# Designing a minibinder for PilT

The target is the twitching motility protein PilT from Eubacteriales, possibly just one domain of it.

Target sequence: MIRIILDKEGTGKTKRLIEQANRAALEDGGDIVYIDDNKHHMYELNYKIRFIDTSDFVINDFCVFHGFICGIISENFDISQIYIDDIFKIVKDTMDSFDNFLKDIDDLSKRFNITFTLTLNGDPNTAPEFLKKYVLI

Starting minibinder: MKRLSKLTQKELKEMLKFVYKKLKKKYGNNELMKDFLKLEKKYLKELKNNKTVSKDVDYFAYGVISSALSHDKEVMDFYKKIQ

Structure prediction before any mutation:
């Protein structure tokens, strides 16, 4: 399942993501991964959450980021949920490429039984049509 | 301590070898391991060919190593050792 927190910048999306990740760490029996482009929120997360900081890398292609996620999954078969804060801050690529990326991680989600939750800056009232097939929260 | 993005190709291969040895010990050769490798075979094929490795393959390797470093002290100790 792919879940997307879509709202305008500065509306508390990161806080909602952290709250959901922390709830999952308490309720879910699998491993929880949290991906961010900095460490600012690392100490707000439950200690069981596997934190991955992407700031060491320049990622300008969603295909590359998909490969990065595949690498994460290949190292840990017990992952049940992956949280990604501010997807376009991590990946400097186009909205058209994002559509294809969502299809690629939806395949990973179904094959490996992983729930992905992402934050995305945007107006929920004018969301691109391709986003409507996912769970907008 | 050197950032992952600054590792040489030799160092990157050493990190992957160490991580995969631990994975093989933990999971053995179960069908889940084989099925995942089939899905990601393009990345492993480029590593095996000993040619200039594409950026996609480097980032697959960075994903493996980042995940291991997020939870495995032995991998962290090895990472410090090779620098």
């Amino acid at each position: 399942m792919i879940r997307i927190i879509l709202d305008k910048e500065g509306t508390g999306k990161t806080k909602r993501l952290i709250e959901q990740a922390n709830r999952a760490a308490l309720e879910d029996g699998g491993d929880i991964v949290y991906i961010d482009d900095n460490k600012h929120h690392m100490y707000e997360l439950n200690y069981k959450i596997r934190f991955i900081d992407t700031s060491d890398f320049v990622i300008n292609d969603f295909c590359v980021f998909h490969g990065f996620i595949c690498g994460i999954i290949s190292e840990n078969f017990d992952i049940s949920q992956i949280y990604i804060d501010d997807i376009f801050k991590i990946v400097k690529d186009t909205m058209d490429s994002f559509d294809n990326f969502l299809k690629d991680i939806d395949d990973l989600s179904k094959r490996f039984n992983i729930t992905f939750t992402l934050t995305l800056n945007g107006d929920p009232n004018t969301a691109p049509e391709f986003l409507k097939k996912y769970v907008l929260i | 301590m050197k950032r992952l993005s600054k590792l040489t190709q030799k160092e990157l291969k050493e990190m992957l070898k160490f991580v995969y040895k631990k994975l093989k010990k933990k999971y053995g050769n179960n069908e889940l391991m084989k099925d995942f490798l089939k899905l990601e075979k393009k990345y492993l094929k480029e590593l095996k060919n000993n040619k200039t490795v594409s950026k996609d393959v480097d980032y697959f390797a960075y994903g493996v190593i980042s995940s291991a470093l997020s939870h495995d002290k032995e991998v962290m100790d090895f990472y410090k050792k090779i620098q």

Every structure and binding outcome here is a computational prediction, and none comes from an assay.

## Along the target's helix and its flanking loops

What happens when the binder takes R3Q, L23I, Y27K and M33Q together? Its R3 rests against target D56, its L23 against target E75, and its Y27 and M33 against target F77. Computed binding goes down. The binder adopts a different pose, with I23 on target S74, K27 only grazing target F77, and Q3 and Q33 lacking steady partners. Uncovering that aromatic ring may be part of the cost.

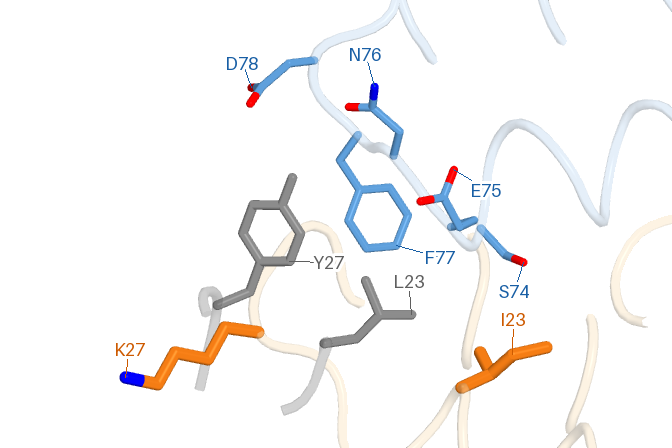
Y27K and L23I near target S74, E75 and F77, with old side chains in gray, new ones in orange and target residues in blue. The close-ups each come from a single predicted structure, whose polar contacts are dashed; some don't hold up in repeat predictions, and the text doesn't count them.

How about L32M, D56I, Y59T and S70F? Binder L32 touches target F77 and F112, the binder's own D56 brushes target V64, and S70 meets target R50. Binder Y59 lies across target F57, I59 and V64 and hydrogen bonds to the target's V58 backbone. Computed binding falls sharply. The new I56 reaches target C63 and V64, but T59 touches only target V64 and F68, and binder S66 and H71 lose packing. No single cause stands out.

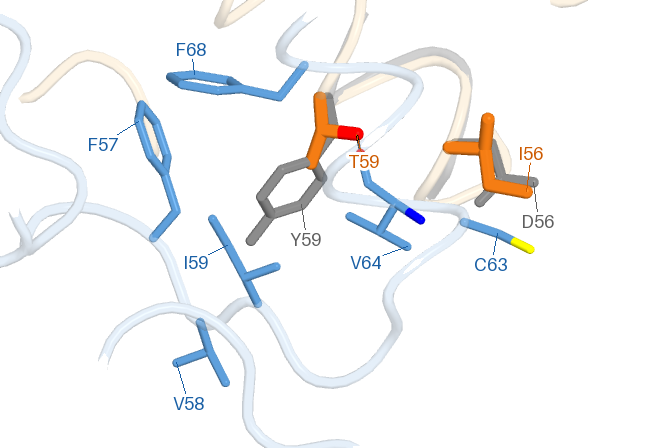
Y59T and D56I beside target F57, I59, C63, V64 and F68.

What do K26I, D56N, G63N and V64I do? Binder K26 and D56 skim target D78 and V64, respectively. Binder G63 lies close to target F68, G71 and I72, and binder V64 sits on target G71 and E75. The result is a large drop in computed binding, and the binder can no longer be placed reliably. One possibility is that larger side chains crowd the close approach at target G71.

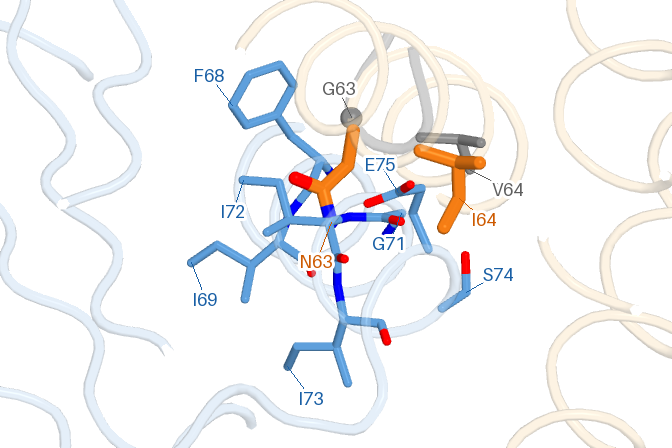
G63N and V64I, laid onto the earlier pose, near target F68, G71, I72 and E75.

What comes of pairing S5L with S70Y? Binder S5 hydrogen bonds to both the backbone and side chain of target D56 and touches target F57, while S70 leans on target R50. Computed binding goes far down, and no trustworthy pose emerges. Leucine lacks serine's hydrogen-bonding hydroxyl and tyrosine adds considerable bulk, so either could be responsible.

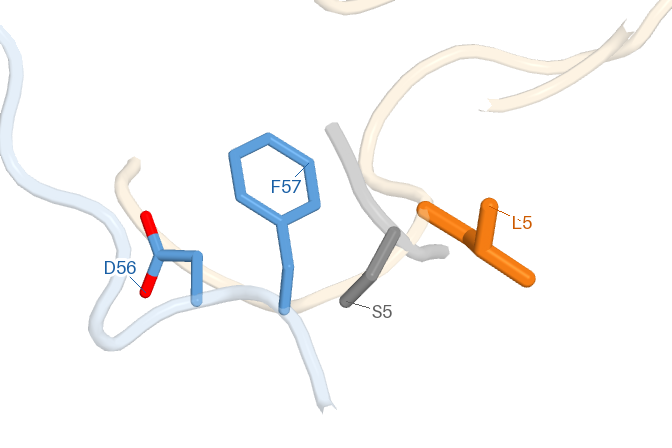
S5L next to target D56 and F57.

How does the design respond to R3K, E40L, K55H and S67K? Binder R3 touches target D56, E40 has no regular partner, and K55 hydrogen bonds to target N60. Binder S67 contacts target I72 and hydrogen bonds to target E75. Computed binding drops steeply. The predicted placement is too uncertain for contacts to explain why.

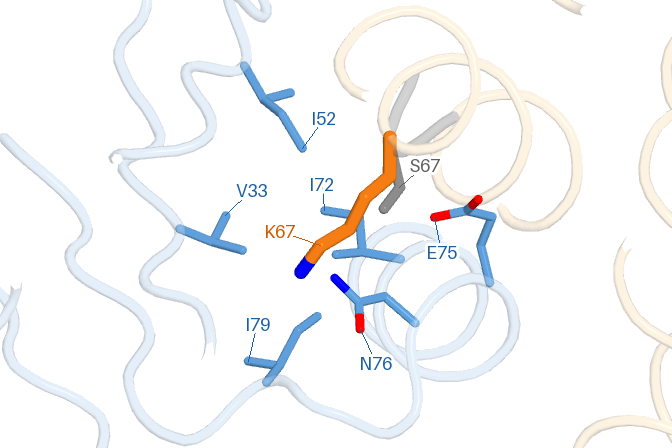
S67K, laid onto the earlier pose, among target V33, I52, I72 and E75.

## Around target C63, V64 and F68

What if R3K comes with D56E? Binder R3 lies against target D56, and binder D56 hardly reaches target V64. Computed binding goes up, and both substitutions enter the incumbent, the best design so far. K3 keeps the old contact, E56 settles against target C63 and V64, and binder Y59 adds target F68. Glutamate's extra methylene plausibly supplies reach without changing the charge, though neither substitution is tested alone.

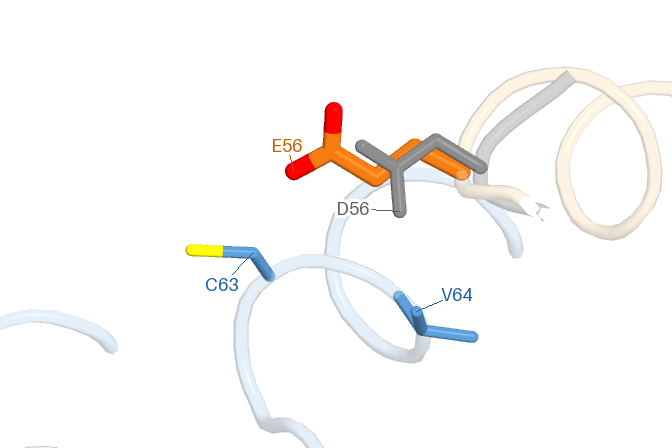
D56E beside target C63 and V64.

Where do L23V and Y59A take this incumbent? Binder L23 touches target E75, while Y59 spans target F57, I59, V64 and F68 and bonds to the target's V58 backbone. Computed binding holds about level, and the incumbent stays. A59 retains only target V64 and F68, but binder K26 gains a salt bridge to target D78 and Y27 a hydrogen bond to target N76. Either these gains compensate, or the tyrosine contributes less than its size suggests.

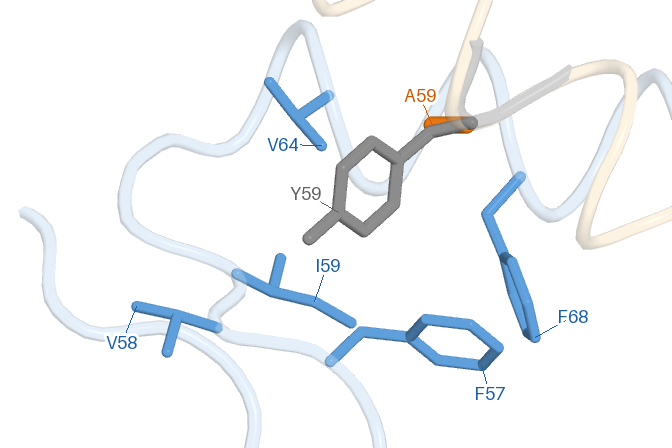
Y59A facing target F57, V58, I59, V64 and F68.

What follows from L4M, E56D, Y59H and F60M? Binder L4 makes a backbone hydrogen bond to target D56, E56 and Y59 cover the patch around target V64, and F60 lies on target C70, G71 and S74. Computed binding goes down a long way. The pose shifts, taking H59 to target D61 and M60 to target H66, and binder S5 loses its hydrogen bonds to target D56. The new contacts apparently cannot replace the original fit.

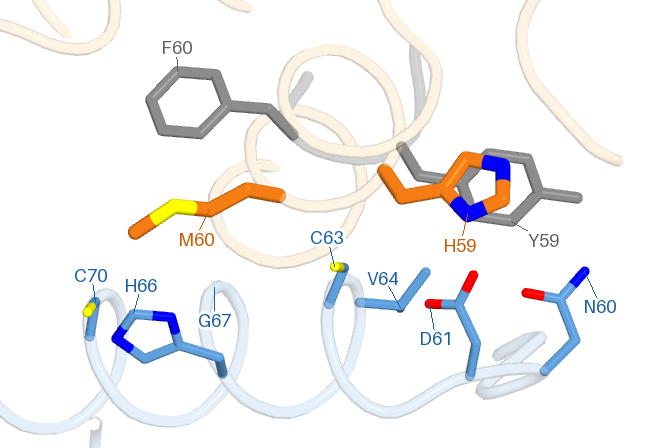
Y59H and F60M near target D61, C63, V64 and H66, with the old binder laid onto the new pose.

And F36M, F60Y, Y62A and S67P? Binder F36 touches target I73, F77 and F112, F60 covers target G71, Y62 meets target F57 and F68, and S67 hydrogen bonds to target I72 and E75. This round brings a heavy fall in computed binding. Y60 gains a hydrogen bond to target S74, but P67 loses the serine's bonds. Proline may also strain the binder's third helix, and A62 offers the target's aromatic rings less surface.

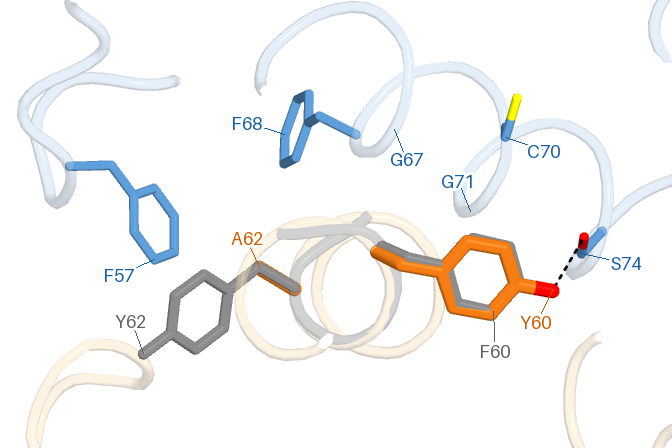
F60Y and Y62A against target F57, F68, C70, G71 and S74.

What does Y59A do alongside S67Q? Binder Y59 covers the patch around target F57 and V64, and S67 bonds to the target's I72 backbone and E75 side chain. Computed binding sinks sharply. Q67 touches target I72, E75 and N76 without those bonds, while binder S66 leaves target F68 and S70 leaves target R50. Because Y59A is tolerated alongside L23V, suspicion falls on glutamine in this particular setting.

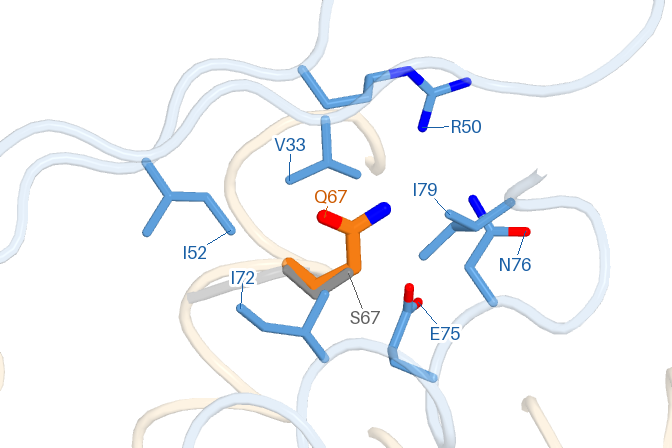
S67Q among target R50, I72, E75 and N76.

How do L23F, M33V, E56D and Y59F fare? Binder L23 touches target E75, M33 touches target F77, E56 meets target C63 and V64, and Y59 bonds to the target's V58 backbone. Computed binding ends up far lower. F59 keeps the ring's packing without the hydrogen bond, F23 spreads to target S74 and F77, and binder D56 loses target C63. Alanine also gives up that bond with little net effect, so the other substitutions seem likelier causes.

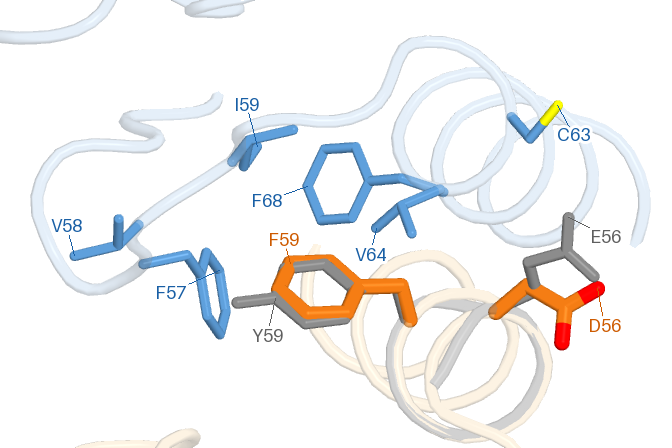
Y59F and E56D beside target F57, V58, C63, V64 and F68.

## The target's I72 pocket and F77 patch

What happens when L23V and Y59A return with S67F and S70T? Binder L23 touches target E75, Y59 covers the target's V64 patch, S67 bonds to target I72 and E75, and S70 meets target R50. Computed binding rises, and the incumbent takes all four. F67 fills a largely hydrophobic pocket formed by target V33, I52, I72 and I79 and edged by target R50, E75 and N76. T70 stays on target R50, and binder Y20 and Y27 gain hydrogen bonds to target S74 and N76. Since L23V with Y59A is neutral, the gain probably comes from adding S67F and S70T, whose shares cannot be separated.

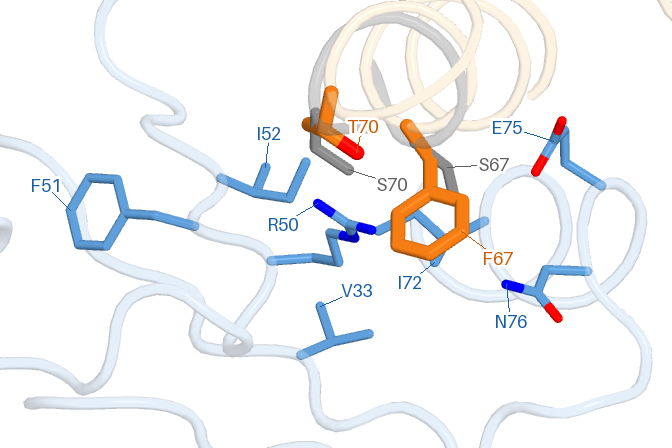
S67F and S70T with target V33, R50, I52, I72, E75 and N76.

What about L32E, F36W, K38L and F67Y? Binder L32 touches target F77 and F112, F36 touches target S74 and F77, K38 grazes target R111, and F67 occupies the pocket. Computed binding declines. Y67 keeps the pocket contacts and adds a hydrogen bond to target N76, and W36 reaches target L108, but E32 leaves both aromatic rings. Trading a hydrophobic contact for a charge may outweigh the additions.

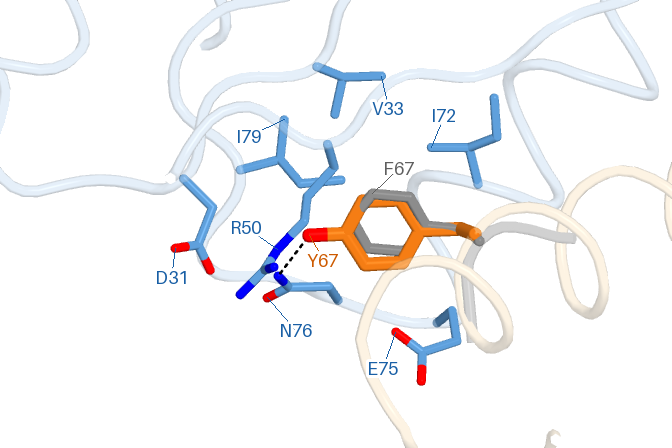
F67Y among target V33, R50, I72, N76 and I79.

Which way do L4W, Y27F, V64A and F67M move things? Binder L4 bonds through its backbone to target D56, and Y27 hydrogen bonds to the target's N76, D78 and F77 backbone. Binder V64 touches target G71 and E75, and F67 fills the pocket. Computed binding moves down. M67 reaches the same pocket residues, but F27 loses its hydrogen bonds, A64 loses target E75, and the binder's opening loop loosens from target D56. Those losses are plausible causes.

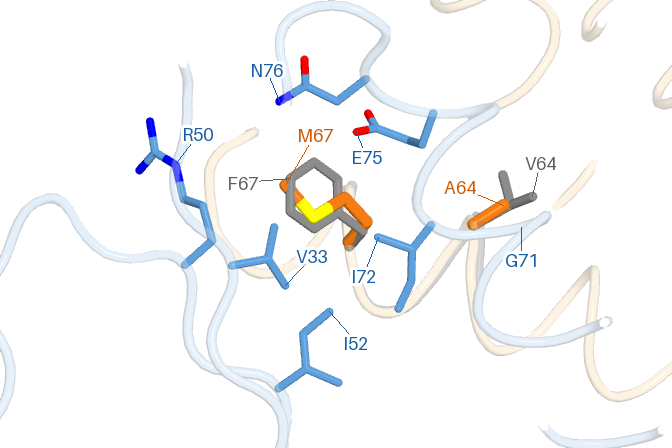
F67M and V64A near target V33, I52, G71, I72 and E75.

What is the effect of Y27D, K38E, L39P and Y62H? Binder Y27 bonds to the loop around target F77, K38 skims target R111, L39 touches target C70 and F112, and Y62 touches target F57 and F68. Computed binding plunges. The pose shifts, and only D27 among the new residues holds a steady contact, with target F77. Backbone bonds to target D56 also disappear. Lost hydrophobic packing and a proline in the binder's second helix could both contribute.

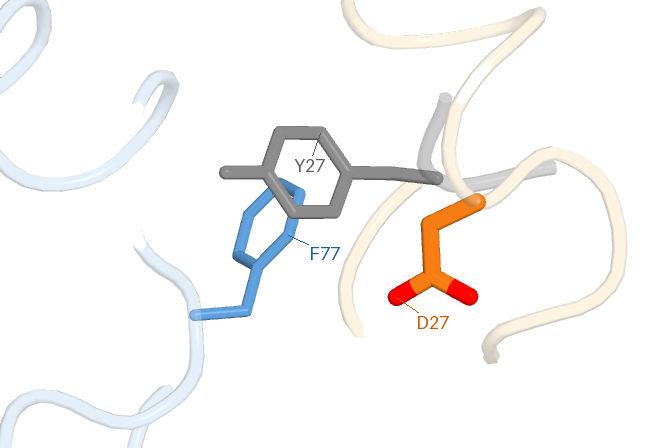
Y27D beside target F77, with the old binder laid onto the new pose.

How do F36N and F67Q play out? Binder F36 lies against target S74 and F77, and F67 spans the pocket. Computed binding goes up, and both pass into the incumbent. N36 keeps the same partners, while Q67 touches only target I72, E75 and N76. Binder S66 gains target I52, and binder D72 no longer sits close to target E75, which may ease repulsion. Glutamine accompanies a large fall in round 10, when the binder has L23, F36 and S70, so its value seems to depend on its surroundings.

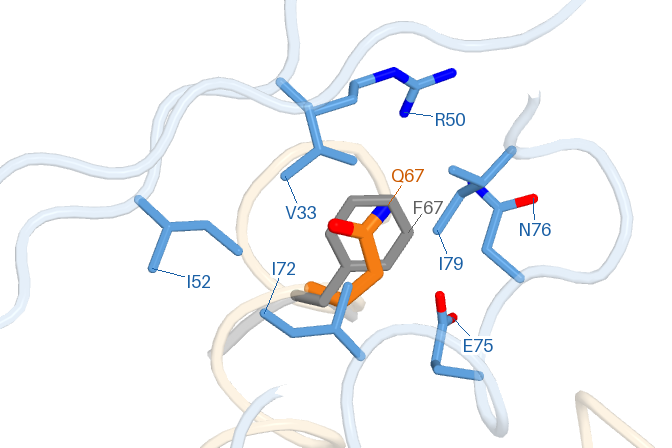
F67Q with target V33, I52, I72, E75 and N76.

## Around target S74 and I52

What do N30H and the reversal N36F change? Binder N30 touches target F77, and N36 touches target S74 and F77. Computed binding is essentially unchanged, so the incumbent stands. Both new residues keep the old partners. This hints that F67Q matters more than F36N in the preceding round, although N30H clouds the comparison.

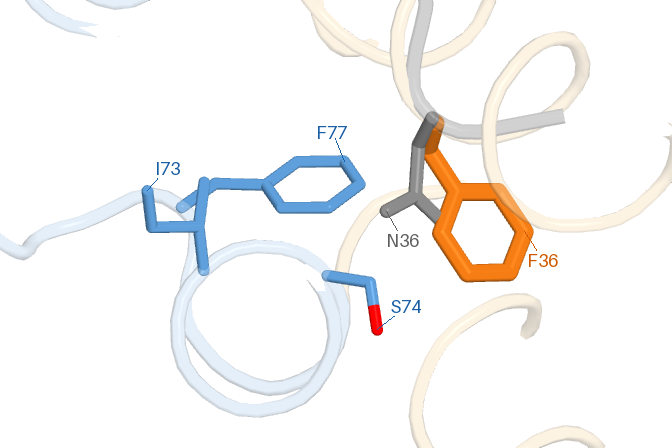
N36F beside target I73, S74 and F77.

Where do L39E and F60Y lead? Binder L39 rests on target C70 and F112, and F60 lies across target G67, C70, G71 and S74. Computed binding comes out lower. E39 forms a salt bridge with target R111 and Y60 a hydrogen bond with target S74, but the leucine's packing goes, as do the bonds from binder Y20 to target S74 and binder Y43 to target H66. The new polar contacts probably fail to repay those losses.

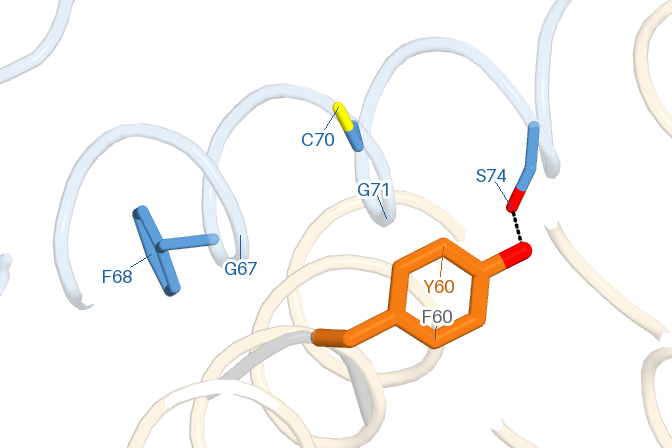
F60Y over target G67, C70, G71 and S74.

What do T52I and S66A bring? Binder T52 has no lasting target contact, and S66 touches target I52. Computed binding stays about the same, and neither is carried forward. Binder I52 remains unengaged, and A66 only brushes target I52 and F68, suggesting that the serine's contact is a minor one.

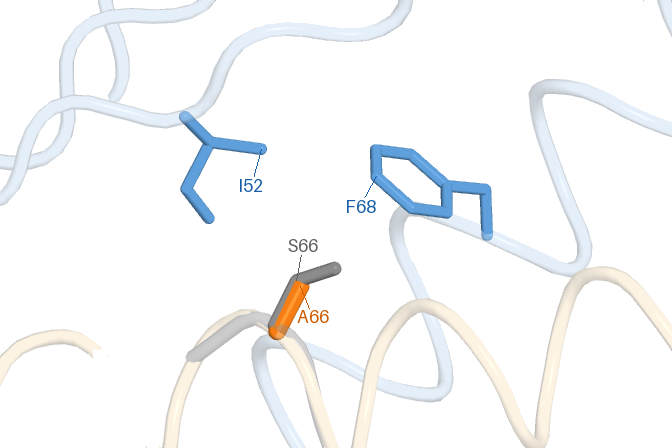
S66A near target I52 and F68.

## The whole interface

The best design is the incumbent from round 16, carrying R3K, L23V, F36N, D56E, Y59A, S67Q and S70T. Its computed binding is far above that of the starting design, and its interface is predicted with confidence.

Final sequence: MKKLSKLTQKELKEMLKFVYKKVKKKYGNNELMKDNLKLEKKYLKELKNNKTVSKEVDAFAYGVISQALTHDKEVMDFYKKIQ

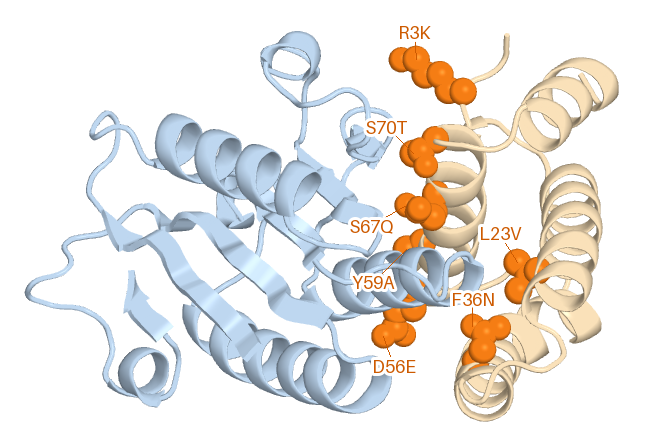
The final complex, with the target in pale blue, the binder in pale orange and side chains that differ from the start as orange spheres.

Because the substitutions come in groups, the preferences at individual positions are inferences. Along the target's helix, the predictions favor hydrophobic cover: binder F60 and V64 over target G71, binder Y62 on target F57 and F68, and binder L32, M33 and L39 around target F77 and F112. Binder G63 probably leaves room for this close fit.

At the edges, they favor hydrogen bonds from the binder's L4 backbone and S5 to target D56, and from binder Y20, Y27 and Y43 to target S74, N76 and H66, respectively. Glutamate suits binder position 56, where it reaches target C63 and V64. With valine at binder position 23 and threonine at 70, position 67 does well with phenylalanine, and the best design has glutamine there. Alanine can suffice at binder positions 59 and 66, and position 36 accepts asparagine or phenylalanine.

The predictions disfavor designs with prolines in the binder's helices, charges at its positions 27, 32 or 39, aromatic rings at 70, or a weakened hold on target D56. An added hydrogen bond or salt bridge is no guarantee of a gain when it displaces these contacts.